Engineer: The target is Ribonuclease VapC: MLKYMLDTCICIYTLKNRPQRVRKTFQFYHNQLCISTVTLMELIKGAEKSGNPKANMMVLEGFVARLAVLDFDSKAAVHAGQIIAELERSGLRIGAYDNQIAGHARSQGLIIVTNNVREFERVAGLRVENWVN

The starting minibinder is: NNMTKEERIEWLKGRIVYFLVELEKAEYIDSETVAFLAKDALDEGSLDILERKYSVFGARYEEVVLN

Analyst: All structures and binding effects here are computed, and would need experiments to confirm them.

Engineer: The binder's loop residue Ser46 just grazes the target's His30. Is Ser46Asp a predicted gain, loss, or wash?

Analyst: A large predicted gain, so this candidate becomes the running best. Asp46 rests against His30 and hydrogen-bonds to it. The longer side chain probably brings an acceptor within reach of the histidine ring.

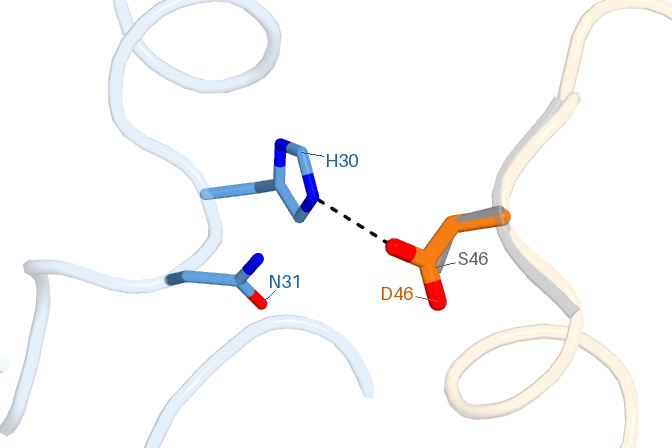
Ser46Asp beside the target's His30 and Asn31, with the old side chain gray, the new one orange and target residues blue. These views use one predicted model apiece and draw its polar contacts as dashes; only those that persist from model to model count as bonds in the text.

Engineer: Next come Asp30Pro, Phe36Tyr and Lys53Met. Asp30 brushes the target's Asn52, Phe36 lies against its Arg18 and Val59, and Lys53 meets its Gly62 and Ala65, close to its Arg66. Claim: this candidate beats the running best. Agree or disagree?

Analyst: Agree, it is predicted to bind better, and all three swaps carry forward. In the loop, Pro30 settles on the target's Ala55. Tyr36 keeps the same partners, Met53 only skims Ala65, and the binder's Asp40 gains a backbone hydrogen bond to Arg66. Added packing and less repulsion between positive charges may both help, but no swap can be credited alone.

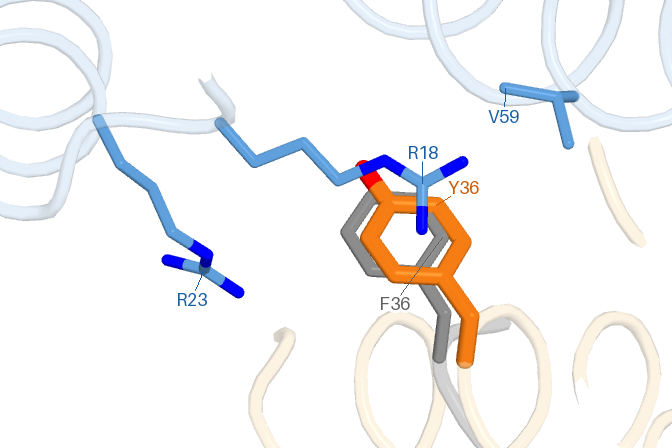
Phe36Tyr with the target's Arg18, Arg23 and Val59.

Engineer: The binder's loop residue Tyr28 leans on the target's Lys54 and Met58. Is binding better with Tyr28Lys?

Analyst: No, it is predicted to be far worse. Lys28 finds no lasting partner. Despite some new contacts elsewhere, the binder's Pro30 and Thr33 lose the target's Ala55, and Tyr36 loses the target's Val59. The ring likely seats this loop in a way that a flexible, charged chain cannot.

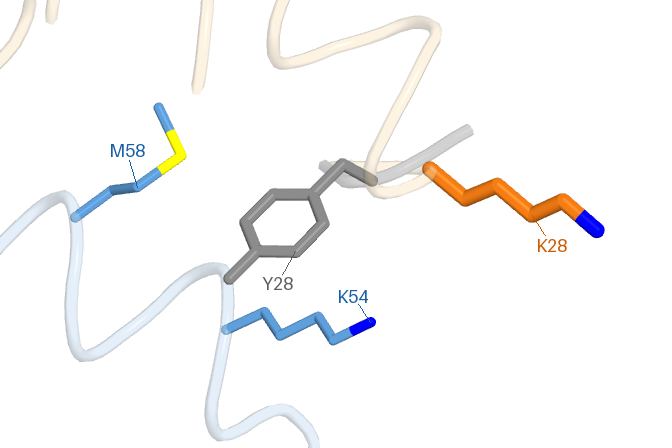
Tyr28Lys with the target's Lys54 and Met58.

Engineer: Pro30 sits on the target's Ala55, Met53 skims its Ala65, and Val56 touches its Glu61. True or false: Pro30Asp, Met53Thr and Val56Ile together would cost some binding.

Analyst: True, predicted binding falls. Thr53 and Ile56 keep much the same contacts, while Asp30 leaves Ala55 and only brushes the target's Asn52. Lost proline packing is a plausible cause, though the other swaps may contribute.

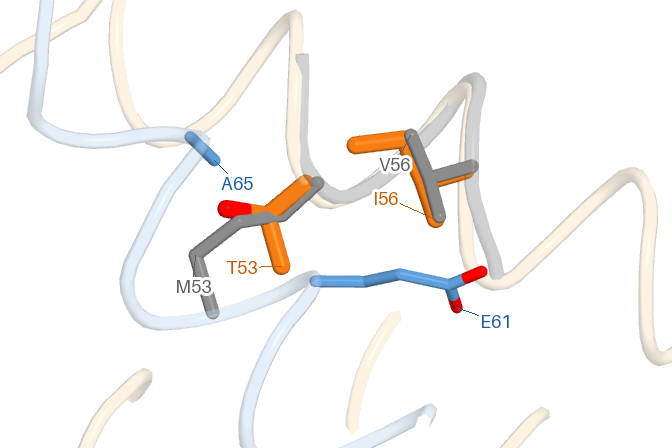
Val56Ile and Met53Thr with the target's Glu61 and Ala65.

Engineer: Glu44 forms a salt bridge with the target's Arg66, and Asp46 touches its His30. Arg52 lies against the target's Ala65 and hydrogen-bonds to that residue's backbone. Imagine the running best with Glu44Ala, Asp46Gln and Arg52Tyr. How would affinity compare?

Analyst: Predicted affinity is far lower. No reliable binding arrangement emerges, so the new contacts are unknown. Removing the side chains behind both the salt bridge and the backbone bond may be responsible.

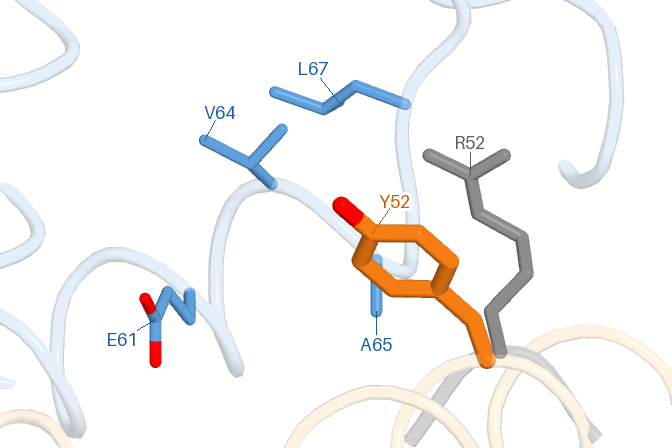
Arg52Tyr overlaid on the earlier design's pose, with the target's Glu61, Val64, Ala65 and Leu67.

Engineer: Arg60, in the binder's third helix, makes a salt bridge with the target's Glu61. Quick check on Arg60His: gain, loss, or wash?

Analyst: A predicted gain, and it joins the running best. His60 hydrogen-bonds to Glu61 and packs against both it and the target's Met58. A compact ring offering polar and nonpolar contact seems to suit this spot better than a long, flexible charge.

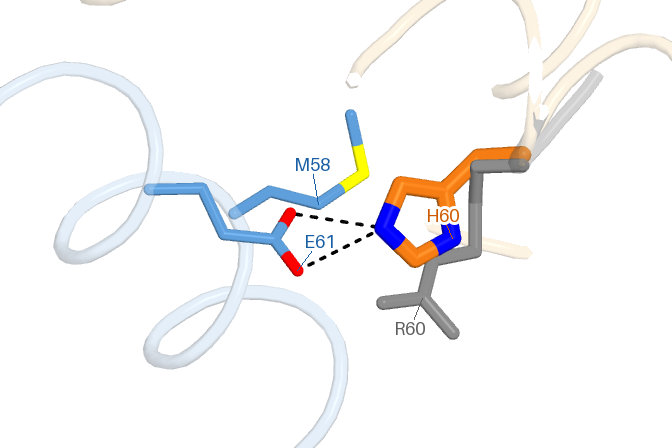
Arg60His with the target's Met58 and Glu61.

Engineer: In the same helix, Phe57 rests on the target's Met58. Claim: Phe57Arg makes a better binder. Agree or disagree?

Analyst: Disagree; it is expected to bind far worse, and it cannot be placed on the target with confidence. Methionine's greasy side chain probably favors an aromatic neighbor over a charge that is costly to bury.

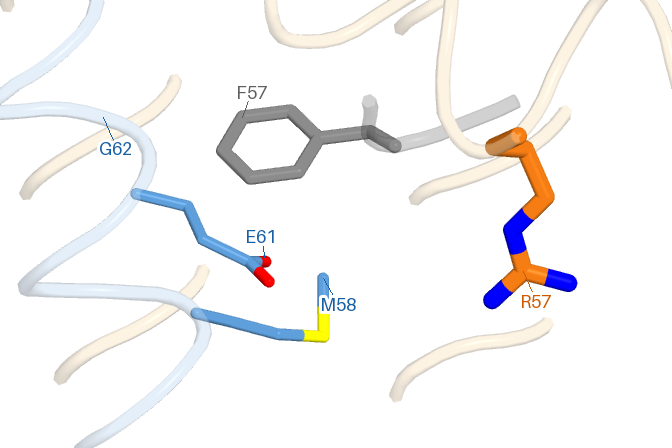
Phe57Arg overlaid on the earlier design's pose, with the target's Met58, Glu61 and Gly62.

Engineer: The binder's Asp46 hydrogen-bonds to the target's His30. Does Asp46Asn improve binding?

Analyst: No, predicted binding is about the same, so Asp46 stays. Asn46 keeps the hydrogen bond and lies against His30. That suggests reach and hydrogen bonding matter more here than negative charge.

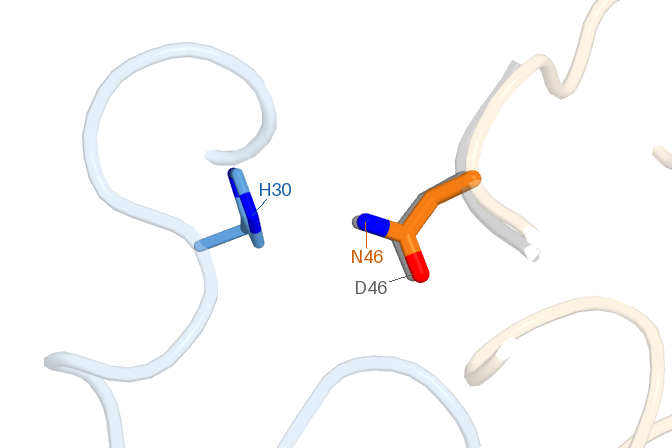
Asp46Asn with the target's His30.

Engineer: Ile49, in the binder's third helix, nestles against the target's Ala65 and Arg66. True or false: Ile49Arg would cost some binding.

Analyst: True, and the computed loss is large. Arg49 touches the target's His30 and Arg66, even bonding to the latter's backbone. But it gives up Ala65 and brings two positive charges together, which likely outweighs those contacts.

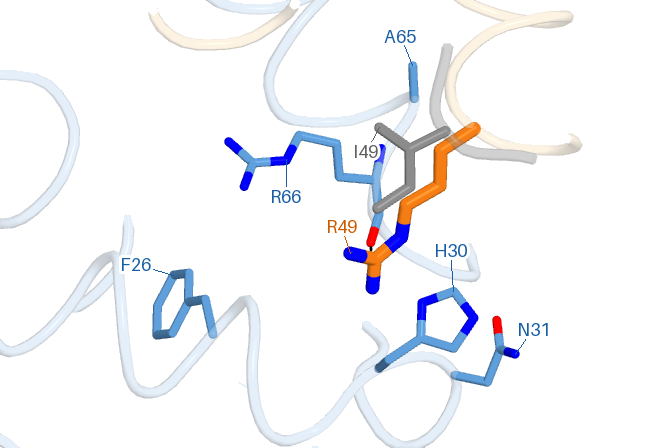
Ile49Arg with the target's Phe26, His30, Asn31, Ala65 and Arg66.

Engineer: Tyr28 covers the target's Lys54 and Met58, Thr33 meets its Ala55, and Phe57 also touches Met58. Imagine a candidate differing only by Tyr28Gln, Thr33Phe and Phe57Asn. How would its affinity compare?

Analyst: It is modelled as far lower than the running best's. Phe33 spreads across the target's Asn52, Ala55, Asn56 and Val59, but Gln28 hardly reaches Lys54, Asn57 only grazes Met58, and the binder's Pro30 loses Ala55. The new ring apparently cannot replace those removed around Met58, though its own effect is unresolved.

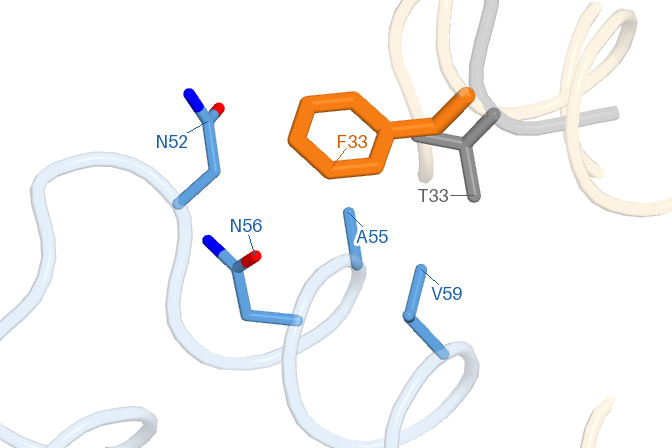
Thr33Phe with the target's Asn52, Ala55, Asn56 and Val59.

Engineer: Leu37, in the binder's second helix, contacts the target's Met58 and Val59. Quick check on Leu37Val: gain, loss, or wash?

Analyst: A large predicted loss. Val37 keeps Val59 but no longer touches Met58. Valine is hydrophobic too, but is probably too short to span both, and its branching near the backbone suits helices less well.

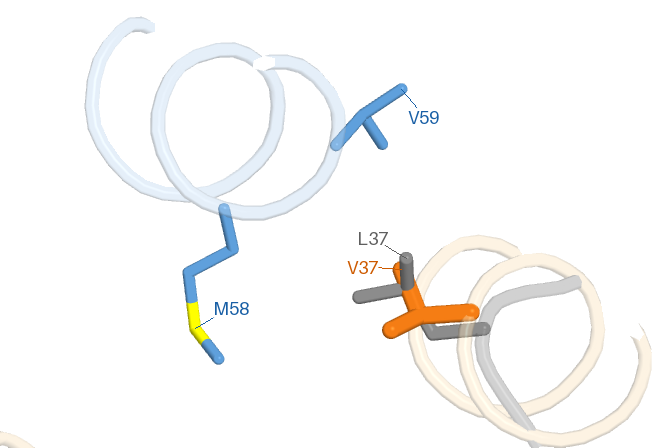
Leu37Val with the target's Met58 and Val59.

Engineer: Leu37 spans that same pair, Asp43 has no stable target partner, and Ile49 meets the target's Ala65 and Arg66. Claim: Leu37Tyr, Asp43Asn and Ile49Glu improve on the running best. Agree or disagree?

Analyst: Disagree; predicted binding is far worse, with no dependable pose to read contacts from. Adding bulk at one hydrophobic contact and charge at another may spoil the fit, but the effects cannot be separated.

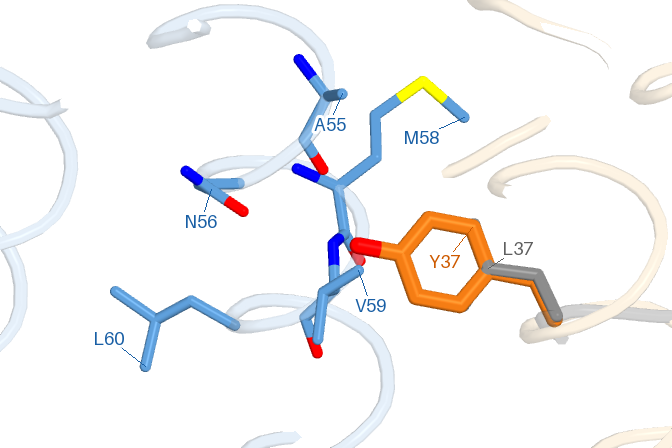
Leu37Tyr overlaid on the earlier design's pose, with the target's Ala55, Asn56, Met58, Val59 and Leu60.

Engineer: With Ile49 lying against the target's Ala65 and Arg66, does Ile49Asp alone give better binding?

Analyst: No, it is predicted to be worse. Asp49 touches Arg66 but not Ala65. The binder's Arg52 loses its bond to Ala65's backbone, and His60 its packing on the target's Glu61, although Tyr36 gains hydrogen bonds to the target's Leu15 and Arg18. With either charge doing worse, this position appears to need nonpolar packing.

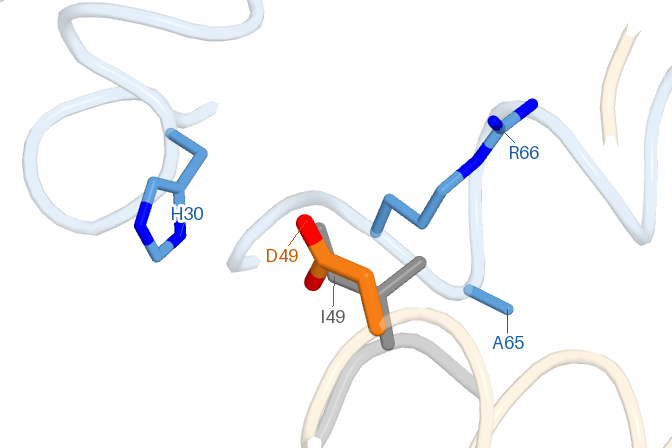
Ile49Asp with the target's His30, Ala65 and Arg66.

Engineer: Leu37 sits on the target's Met58 and Val59, Glu44 pairs with its Arg66, and Arg52 holds its Ala65. True or false: Leu37Met, Glu44Gln and Arg52Phe would cost some binding.

Analyst: True, the predicted loss is large, and the binder's placement becomes uncertain. Glutamine cannot form a salt bridge and a phenyl ring cannot replace arginine's hydrogen bond. That may explain it, though Met37 could share the blame.

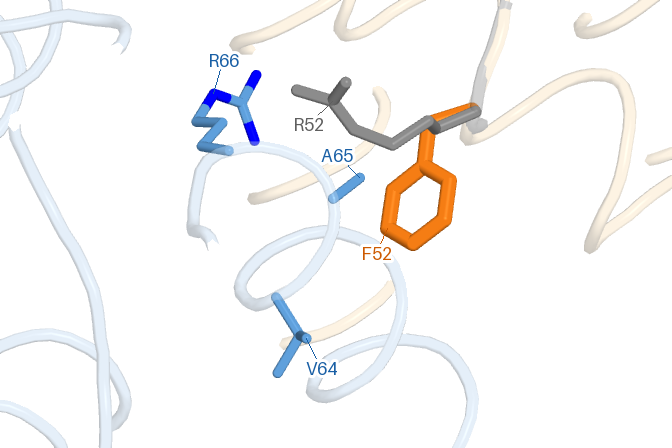
Arg52Phe overlaid on the earlier design's pose, with the target's Val64, Ala65 and Arg66.

Engineer: Leu37 and Phe57 share the target's Met58, Leu37 also meets its Val59, and Asp43 has no regular partner. Imagine Leu37Tyr, Asp43Glu and Phe57His together. How would affinity compare?

Analyst: Computed affinity is far lower, and the binder shifts. Tyr37 bonds to the backbone of the target's Val59 and Phe63, Glu43 forms salt bridges with its Arg23 and Lys24, and His57 just skims its Gly62. Binder positions 23, 29, 37 and 57 all let go of Met58, which the new polar contacts seemingly cannot offset.

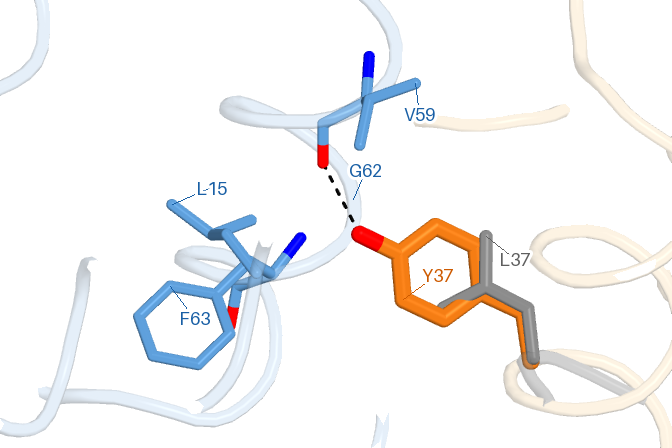
Leu37Tyr, with the old binder overlaid on the new pose, beside the target's Leu15, Val59, Gly62 and Phe63.

Engineer: Leu20, in the binder's first helix, makes only glancing contact with the target's Met58. Leu20Ile: gain, loss, or wash?

Analyst: A large predicted loss. Ile20 has no persistent target contact, while the binder's Asp43 gains a salt bridge with the target's Arg23. The contacts don't explain so large a drop; altered branching might disturb the binder's own packing.

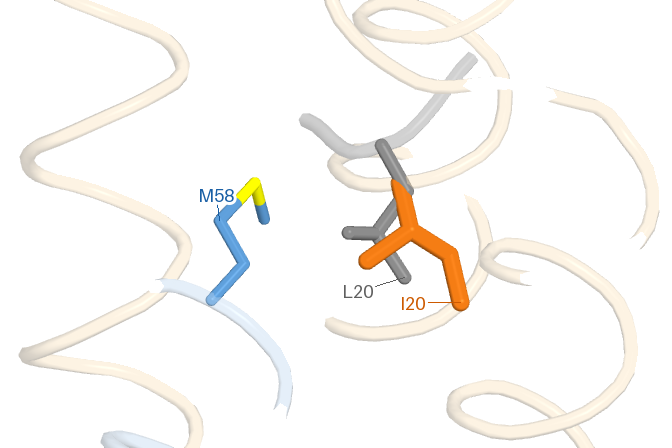
Leu20Ile with the target's Met58.

Engineer: Which design comes out best overall?

Analyst: The one carrying Asp30Pro, Phe36Tyr, Ser46Asp, Lys53Met and Arg60His. It has a confidently modelled interface and is predicted to bind far better than the start: NNMTKEERIEWLKGRIVYFLVELEKAEYIPSETVAYLAKDALDEGDLDILERMYSVFGAHYEEVVLN

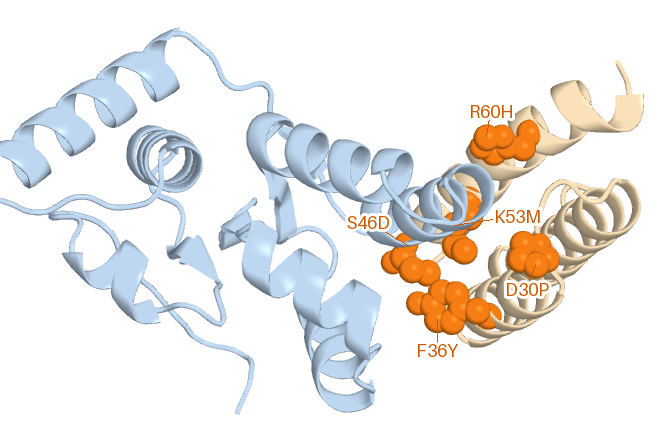
The whole final complex, with the target pale blue, the binder pale orange and side chains that differ from the start as orange spheres.

Engineer: What does this target want from a binder?

Analyst: The predictions favor a close hydrophobic fit around the target's Met58 and neighboring Ala55 and Val59. On the binder, that means aromatic rings at 28 and 57 and leucine's reach at 37, supported by Leu23, Ile29, Pro30, Thr33 and Tyr36. Histidine at 60 adds packing while bonding to the target's Glu61.

Around that patch, they favor aspartate or asparagine at binder position 46 for the target's His30, and nonpolar Ile49 against its Ala65 and Arg66. The best design also keeps Asp40 and Glu44 paired with target arginines, and Arg52 bonded to the target's backbone, though no single swap establishes their worth.

They disfavor positive charge at binder positions 28 and 57, either charge at 49, and trading Met58 coverage for polar contacts elsewhere. Even mild-looking swaps, Leu20Ile and Leu37Val, carry large predicted costs.